Scientist: The target is a bacterial thiamine biosynthesis protein: MRAIVVNGRAMPIPGGGCVADLVEALGHTGKRIAVELNGDIVPRGRYRDVALNAGDHIEIVIAVGGG

The starting antibody Fv, numbered sequentially along each chain (H: heavy, L: light), is: VH: QVQLPESGPRLVKPSETLSLTCSVSGESISNMERLWTWIRQHPGKGLEWIGNIHFIGVTEYSPSLKTRLTISIDTSKNQFYLRLNSATAADTAVYYCARIDLTEGEEELIHGGMSVWGQGTTVTVSS VL: DIVMTQSPLSLPVTPGEPASISCRSSQSVLNSNGNNLLDWYLQKPGQSPQLLIYLASNRASGVPDRFSGSGSGTYFTLKISRVEAEDVGVYYCMQSHQLPYTFGQGTKVEIK

This is the structural model for those sequences.
Amino acid sequence: MRAIVVNGRAMPIPGGGCVADLVEALGHTGKRIAVELNGDIVPRGRYRDVALNAGDHIEIVIAVGGG
Amino acid sequence: QVQLPESGPRLVKPSETLSLTCSVSGESISNMERLWTWIRQHPGKGLEWIGNIHFIGVTEYSPSLKTRLTISIDTSKNQFYLRLNSATAADTAVYYCARIDLTEGEEELIHGGMSVWGQGTTVTVSS
Amino acid sequence: DIVMTQSPLSLPVTPGEPASISCRSSQSVLNSNGNNLLDWYLQKPGQSPQLLIYLASNRASGVPDRFSGSGSGTYFTLKISRVEAEDVGVYYCMQSHQLPYTFGQGTKVEIK
């Protein structure tokens, strides 16, 4: 099954196949996060528009409370 | 040790929904390196793959069953499920759940075998 | 669909002697990573199937050394170096290279 690497761990590409679907599958919908795809920042407004391909490297960082 | 007991009604009437539960014990179902699988075996015949589910919700279905088939997962109960709508006599079989071990390959997760199987449950579809 | 064809379908054996089962696929099961996505399973009488071999040649945990798998692409062999009475049952090959996963018809191994 086709895979991506998220925060250093292999996982299947979620149904729908875009960054938004990944964020949802990992339970991060609505959270303050930063997403990098292959070293490039993906702006939140682009999550639905950016496709995931096999072998993509994604880094997701969750913003902790800034007080 | 990991165990995968199947449960559900043993008799299903034609046109009704066949519903089975696989209860996973000895391991969390929320594991990136696992696929959870349904297999069936018709009386006196060989094995037929039904479908898979990954805990993040990704499913793969046998094309011959896809229009009637739903596989789902409840991570809080450590269970996954089979629903097969519009049952017919051709659905009479022993149903197994199984665990597929995944290994990381280049750009894919690789099927490393169905290493753990349930004991099987017989479902008869009859008037 | 990839069709898996086993030979022989029935294999009477004498304990202590070798046995060999072949599995032929209608298409290559070799993936782009160089892995042959082919498993062997044994279903003993009255039991669930159990994994013997995965990725064509790797023994599953707890499987005795007398079982070995070999082959690549479209032709695969399971060998039992010395058959024991507990090895009776139906042996299945299965490919996971393409959906749907497909099994061979089975090879029934029994003591003659």

Colleague: All structures and outcomes here are computed predictions of the interface, not measurements.

Scientist: The first round changes M to L at position H:32, H to T at H:54, L to I at H:102 and L to S at H:109. What is the binding consequence?

Colleague: Greatly reduced binding is predicted, with no reliable pose. In the parent, H:L109 in CDR-H3 lies against the target's M1, A3, M11 and P12. Small, polar serine probably covers that hydrophobic patch poorly, though the other changes may contribute.

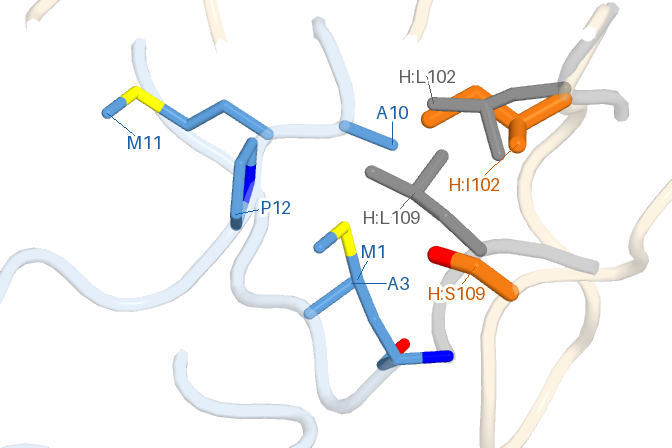
L to S at H:109 and L to I at H:102, overlaid on the parent's pose near target M1, A3, M11 and P12, with old side chains gray, new ones orange and the target blue. The close-ups each come from a single predicted structure, whose polar contacts are dashed; a bond that most other predictions lack is treated as absent in the text.

Scientist: I only have budget for improvements. Does S to T at H:30, M to Y at H:32, I to V at H:56 and V to L at L:29 qualify?

Colleague: It qualifies; predicted binding goes up, making this the parent. In CDR-H1, H:Y32 keeps methionine's contact with target M11 and adds R9, plausibly through its broad ring. In CDR-H2, H:V56 adds M11 to isoleucine's P12 contact. The other two make no lasting contact.

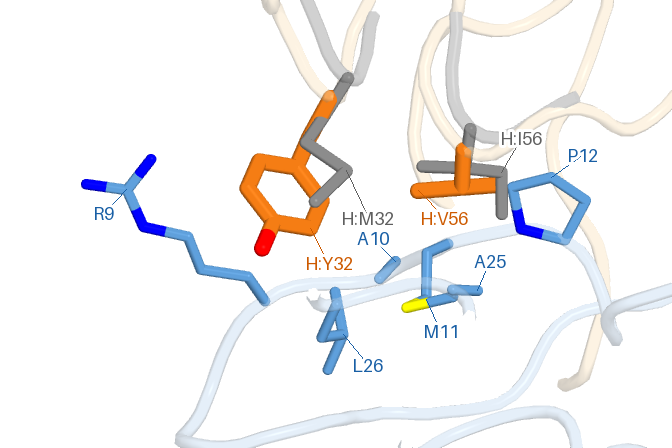
M to Y at H:32 and I to V at H:56, near target R9, M11 and P12.

Scientist: Claim: S to R at H:28, T to S at H:30, Y to F at H:32 and R to L at H:34 make a better binder. Agree?

Colleague: Disagree; modelled binding is worse. H:F32 still meets target R9 and M11 without the hydroxyl, and the others stay off the target, so the contacts don't explain it.

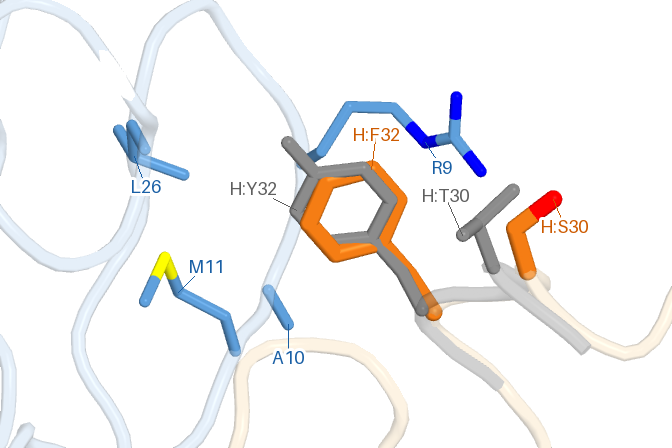
Y to F at H:32 and T to S at H:30, near target R9 and M11.

Scientist: Which way does affinity shift with Y to T at H:32, L to A at H:35, E to L at H:107 and L to I at H:109?

Colleague: Sharply downward, by prediction, and the placement becomes uncertain. Shortening H:Y32 and H:L35 may strip cover from target R9, M11 and M1.

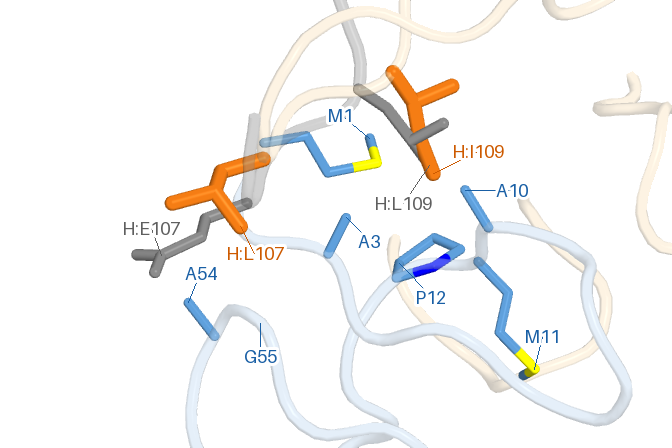
L to I at H:109 and E to L at H:107, near target M1, A3, A54 and G55.

Scientist: Is the binder improved by V to L at H:56, E to M at H:104, E to L at H:107 and L to I at H:109?

Colleague: It appears not; predicted binding worsens. H:L107 and H:I109 retain the backbone hydrogen bonds to target A3 and M1, so those changes alone needn't destroy the pose. But H:L56 loses P12, H:L107 loses A54 and H:E60 leaves M1, which a new contact between H:E106 and V5 apparently can't offset.

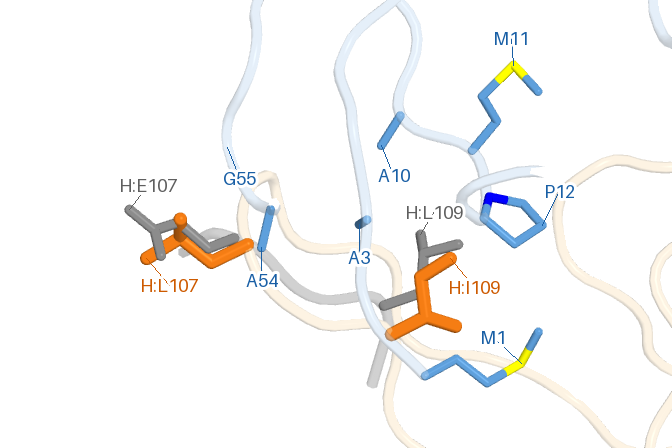
L to I at H:109 and E to L at H:107, near target A3, M11, P12 and G55.

Scientist: Summarise the effect of L to M at H:35 with L to D at H:109.

Colleague: Much weaker predicted binding, without a trustworthy pose. Both leucines touch target M1. Methionine stays hydrophobic, so the likelier problem is aspartate, whose charge is costly to bury against nonpolar residues.

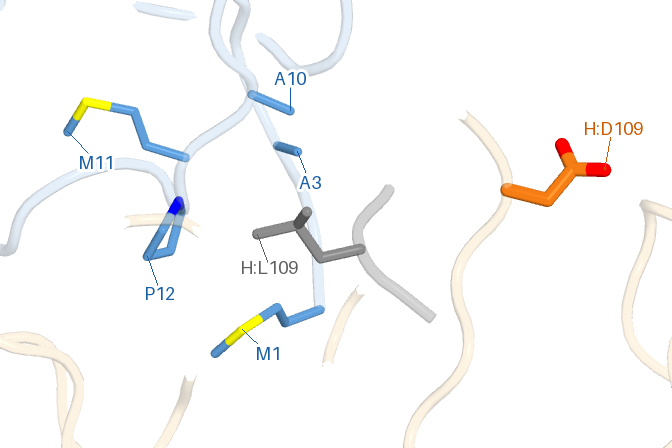
L to D at H:109, overlaid on the parent's pose near target M1, A3, M11 and P12.

Scientist: Do L to D at H:35, H to Q at H:54, V to E at H:56 and L to W at H:109 merit my budget?

Colleague: They don't; computed binding plunges and no convincing pose emerges. Acids replace side chains that rest on target M1, M11 and P12, glutamine removes the ring beside P12, and tryptophan may overfill leucine's space.

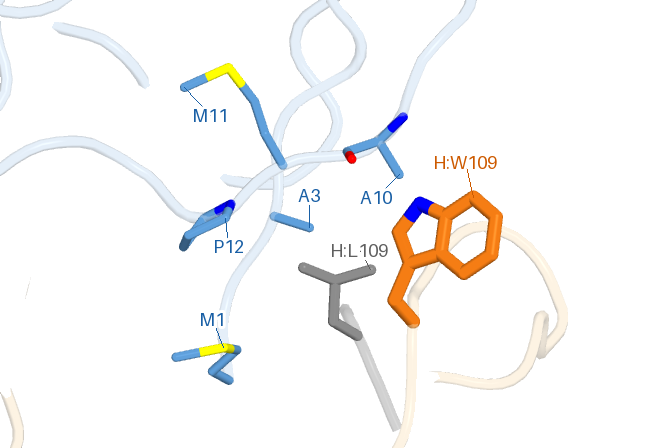
L to W at H:109, overlaid on the parent's pose near target M1, A3, M11 and P12.

Scientist: Suppose I claim that Y to W at H:32, L to I at H:35, E to D at H:60 and E to D at H:108 beat the parent.

Colleague: I disagree; binding is predicted to be far worse, with the pose unresolved. The parent's H:L35 and H:E60 touch target M1, and H:E108 grazes it. These swaps preserve chemistry but alter shape and reach, which may matter here.

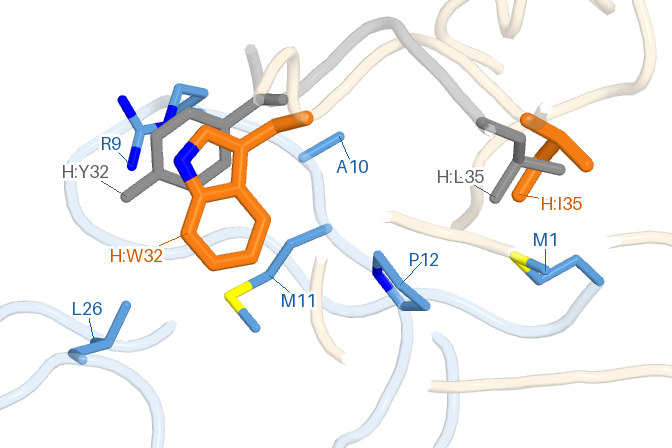
Y to W at H:32 and L to I at H:35, near target M1, R9 and M11.

Scientist: Predict the direction for L to I at H:35, E to Q at H:60, E to I at H:107 and E to N at H:108.

Colleague: Affinity likely drops steeply, again without a dependable pose. Isoleucine's early branch could fit poorly against target M1, but the changes also remove acids near M1 and A3, so the cause is unclear.

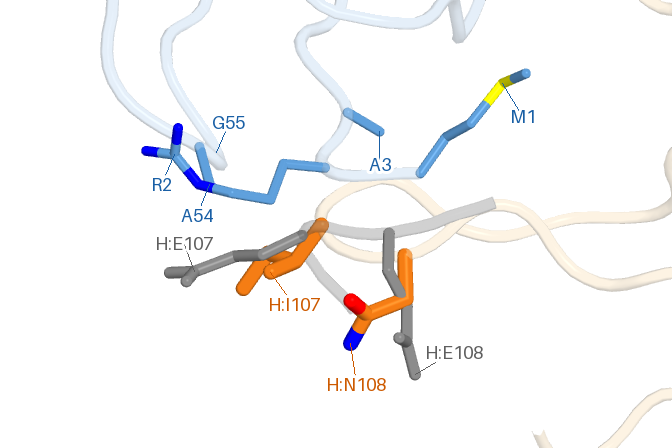
E to I at H:107 and E to N at H:108, near target M1, R2 and A3.

Scientist: Do E to I at H:33, G to N at H:57, V to T at H:58 and E to I at H:104 help?

Colleague: It appears so; predicted binding improves greatly, and this becomes the parent. H:T58 keeps valine's contact with target P12, gives up P14 and hydrogen-bonds to the I13 backbone, something valine's side chain cannot do. Nearby, H:V56 gains P14 and a backbone bond to G15, H:F55 reaches L26, and H:N57 brushes G15 and A25. H:I104 still touches A10, perhaps suiting its methyl better than glutamate, while H:I33 has no stable contact. CDR-H2 seems better seated, though no single change can take the credit.

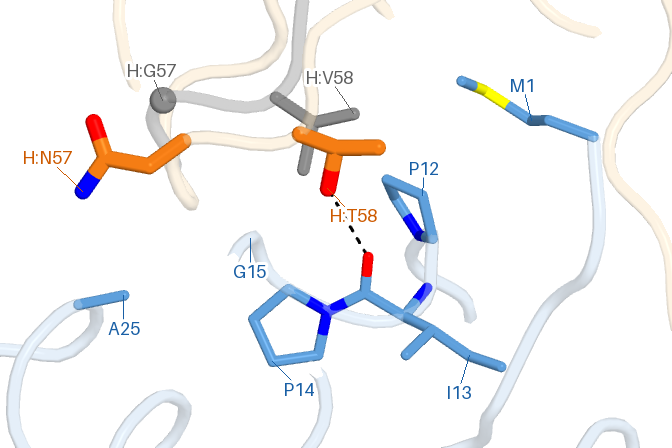
V to T at H:58 and G to N at H:57, near target P12, I13, G15 and A25.

Scientist: What follows from E to W at both H:107 and H:108?

Colleague: Greatly reduced binding in the model. H:W107 retains the backbone bond to target A3 but loses G55, H:W108 only skims the surface, and H:L109 loses A3. The bulky rings may disturb the loop's fit.

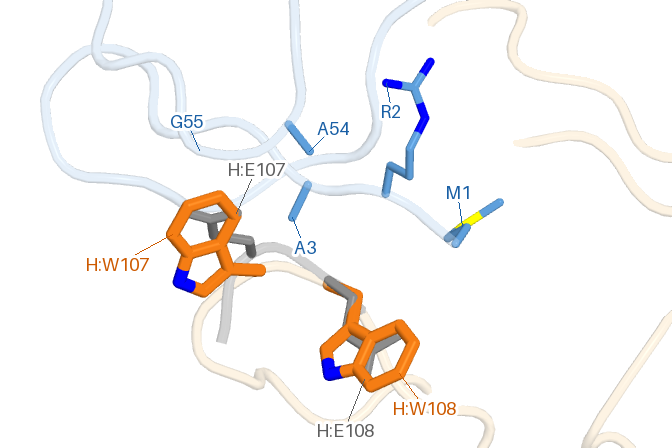
E to W at H:107 and H:108, near target M1, A3 and A54.

Scientist: Would Y to N at H:32, L to E at H:35, F to L at H:55 and V to Y at H:56 earn a place in my budget?

Colleague: No; expected binding falls a long way, and the pose is unreliable. The changes remove rings from target M11 and L26, put charge beside M1, and may crowd valine's site between M11, P14 and A25.

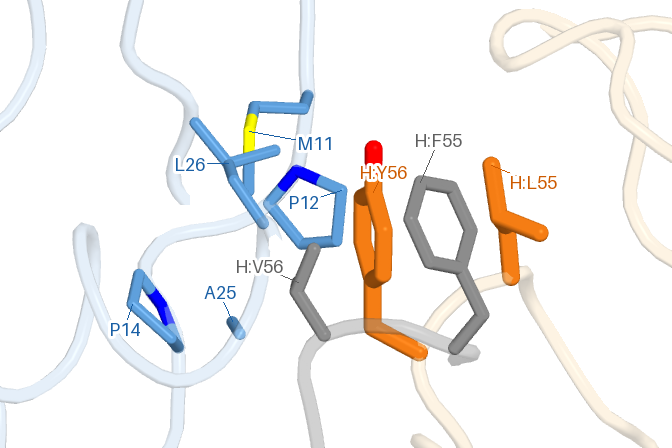
V to Y at H:56 and F to L at H:55, near target M11, P14, A25 and L26.

Scientist: Agree or disagree: F to M at H:55, V to L at H:56, T to V at H:58 and I to V at H:104 improve binding.

Colleague: Disagree; it is predicted to bind far worse. H:M55 leaves target L26. H:L56 picks up L26 but loses P14 and the G15 bond, and H:V58 loses the I13 bond. H:V104 keeps A10. Hydrophobic contact apparently can't replace those hydrogen bonds.

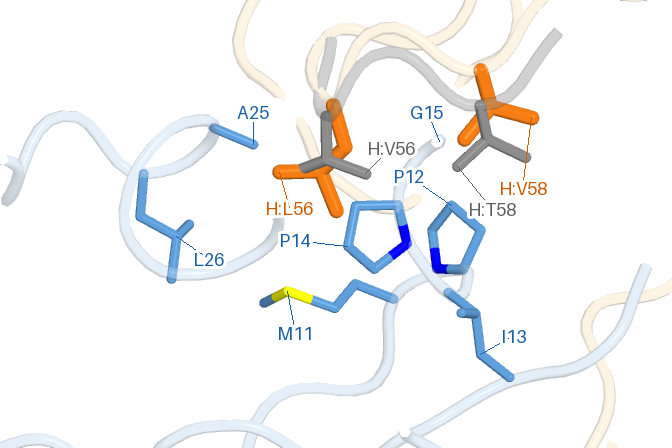
V to L at H:56 and T to V at H:58, near target I13, P14, G15 and L26.

Scientist: Where does affinity go with R to K at H:34 and T to L at H:103?

Colleague: Upward; it likely rises, so this is the new parent. Neither position holds a contact before or after, but H:Y32 now also reaches target L26. The benefit may be indirect, through loop positioning.

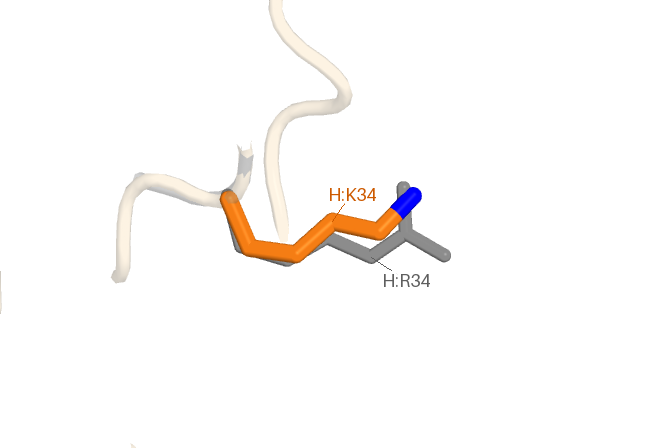
R to K at H:34, with no target residue close enough to draw.

Scientist: Is it improved by Y to N at H:32, F to L at H:55, L to F at H:102 and I to L at H:104?

Colleague: It appears not; modelled binding is far worse, with no settled pose. Both rings touching target L26 disappear, and phenylalanine may crowd M1, which H:L102 contacts in the parent.

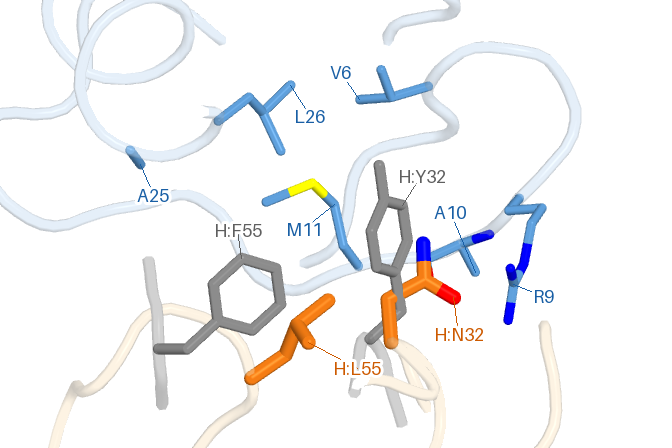
Y to N at H:32 and F to L at H:55, near target R9, M11 and L26.

Scientist: Sum up Y to T at H:32, L to V at H:102, E to R at H:107 and L to G at H:109.

Colleague: Heavily reduced predicted binding. H:G109 keeps the backbone bond to target M1 but loses all leucine's packing, and H:T32 holds only M11. H:V102 retains M1, H:R107 adds a bond to the A54 backbone, and H:I104 spreads onto A3, M11 and P12, apparently without compensating.

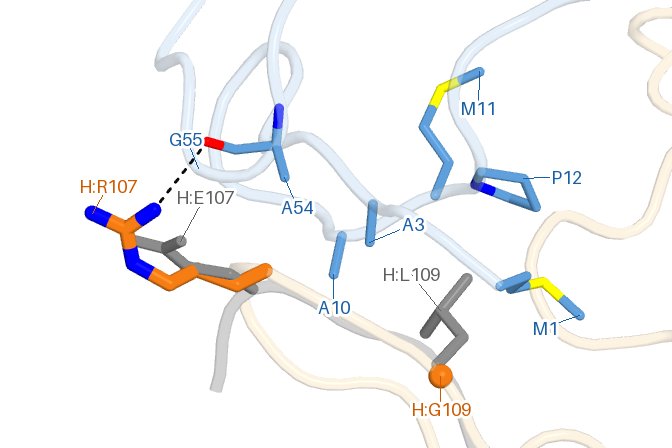
E to R at H:107 and L to G at H:109, near target M1, A3, M11 and A54.

Scientist: Do Y to L at H:32, F to L at H:55, I to M at H:104 and E to T at H:107 qualify for my budget?

Colleague: They don't; predicted binding drops sharply. H:T107 preserves glutamate's contacts and H:M104 adds target A3, but neither leucine reaches L26, and H:L32 also loses R9. H:N57 takes over the P12 contact and I13 bond from H:T58, suggesting CDR-H2 slips without the rings.

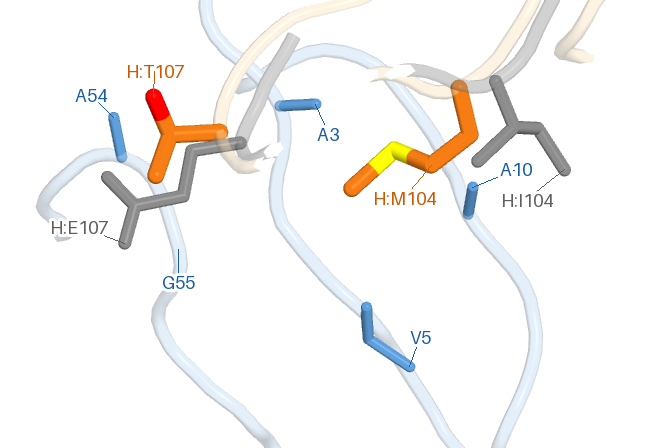
E to T at H:107 and I to M at H:104, near target A3, A10, A54 and G55.

Scientist: Claim: V to W at H:56 with E to V at H:107 binds better.

Colleague: Disagree; computed binding is far worse and the pose is doubtful. Tryptophan may be too large for valine's place against target M11, P14 and A25, though H:107, which bonds to A3, changes too.

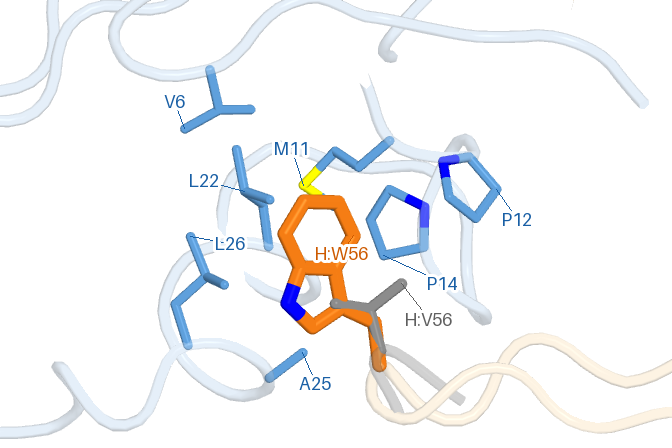
V to W at H:56, overlaid on the parent's pose near target M11, P14 and A25.

Scientist: Which design is best overall?

Colleague: The one combining the changes from rounds two, ten and fourteen. Its modelled interface is confident, and it is predicted to bind far better than the start: VH: QVQLPESGPRLVKPSETLSLTCSVSGESITNYIKLWTWIRQHPGKGLEWIGNIHFVNTTEYSPSLKTRLTISIDTSKNQFYLRLNSATAADTAVYYCARIDLLIGEEELIHGGMSVWGQGTTVTVSS VL: DIVMTQSPLSLPVTPGEPASISCRSSQSLLNSNGNNLLDWYLQKPGQSPQLLIYLASNRASGVPDRFSGSGSGTYFTLKISRVEAEDVGVYYCMQSHQLPYTFGQGTKVEIK

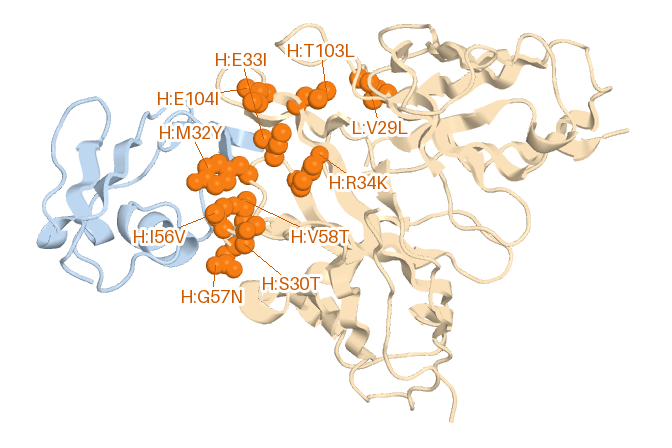
The final complex, with the target pale blue, the binder pale orange and side chains that differ from the start as orange spheres.

Scientist: What does this target want from a binder?

Colleague: The predictions favor close hydrophobic packing by the heavy chain, with hydrogen bonds to the target's backbone. They prefer leucine at H:109 over target M1, A3, M11 and P12, leucines at H:35 and H:102 against M1, and isoleucine at H:104 on A10. Rings suit H:Y32, across R9, M11 and L26, H:F55 on L26 and H:H54 on P12. Compact H:V56 and hydroxyl-bearing H:T58 support the bonds to G15 and I13, while H:E107 and H:L109 pair their backbones with A3 and M1.

Since the changes come in groups, these preferences are inferences. The predictions argue against charge at H:35, H:56 or H:109, larger side chains at H:56, tryptophans across H:107 to H:109, shrinking H:109, and giving up the rings at H:32 and H:55.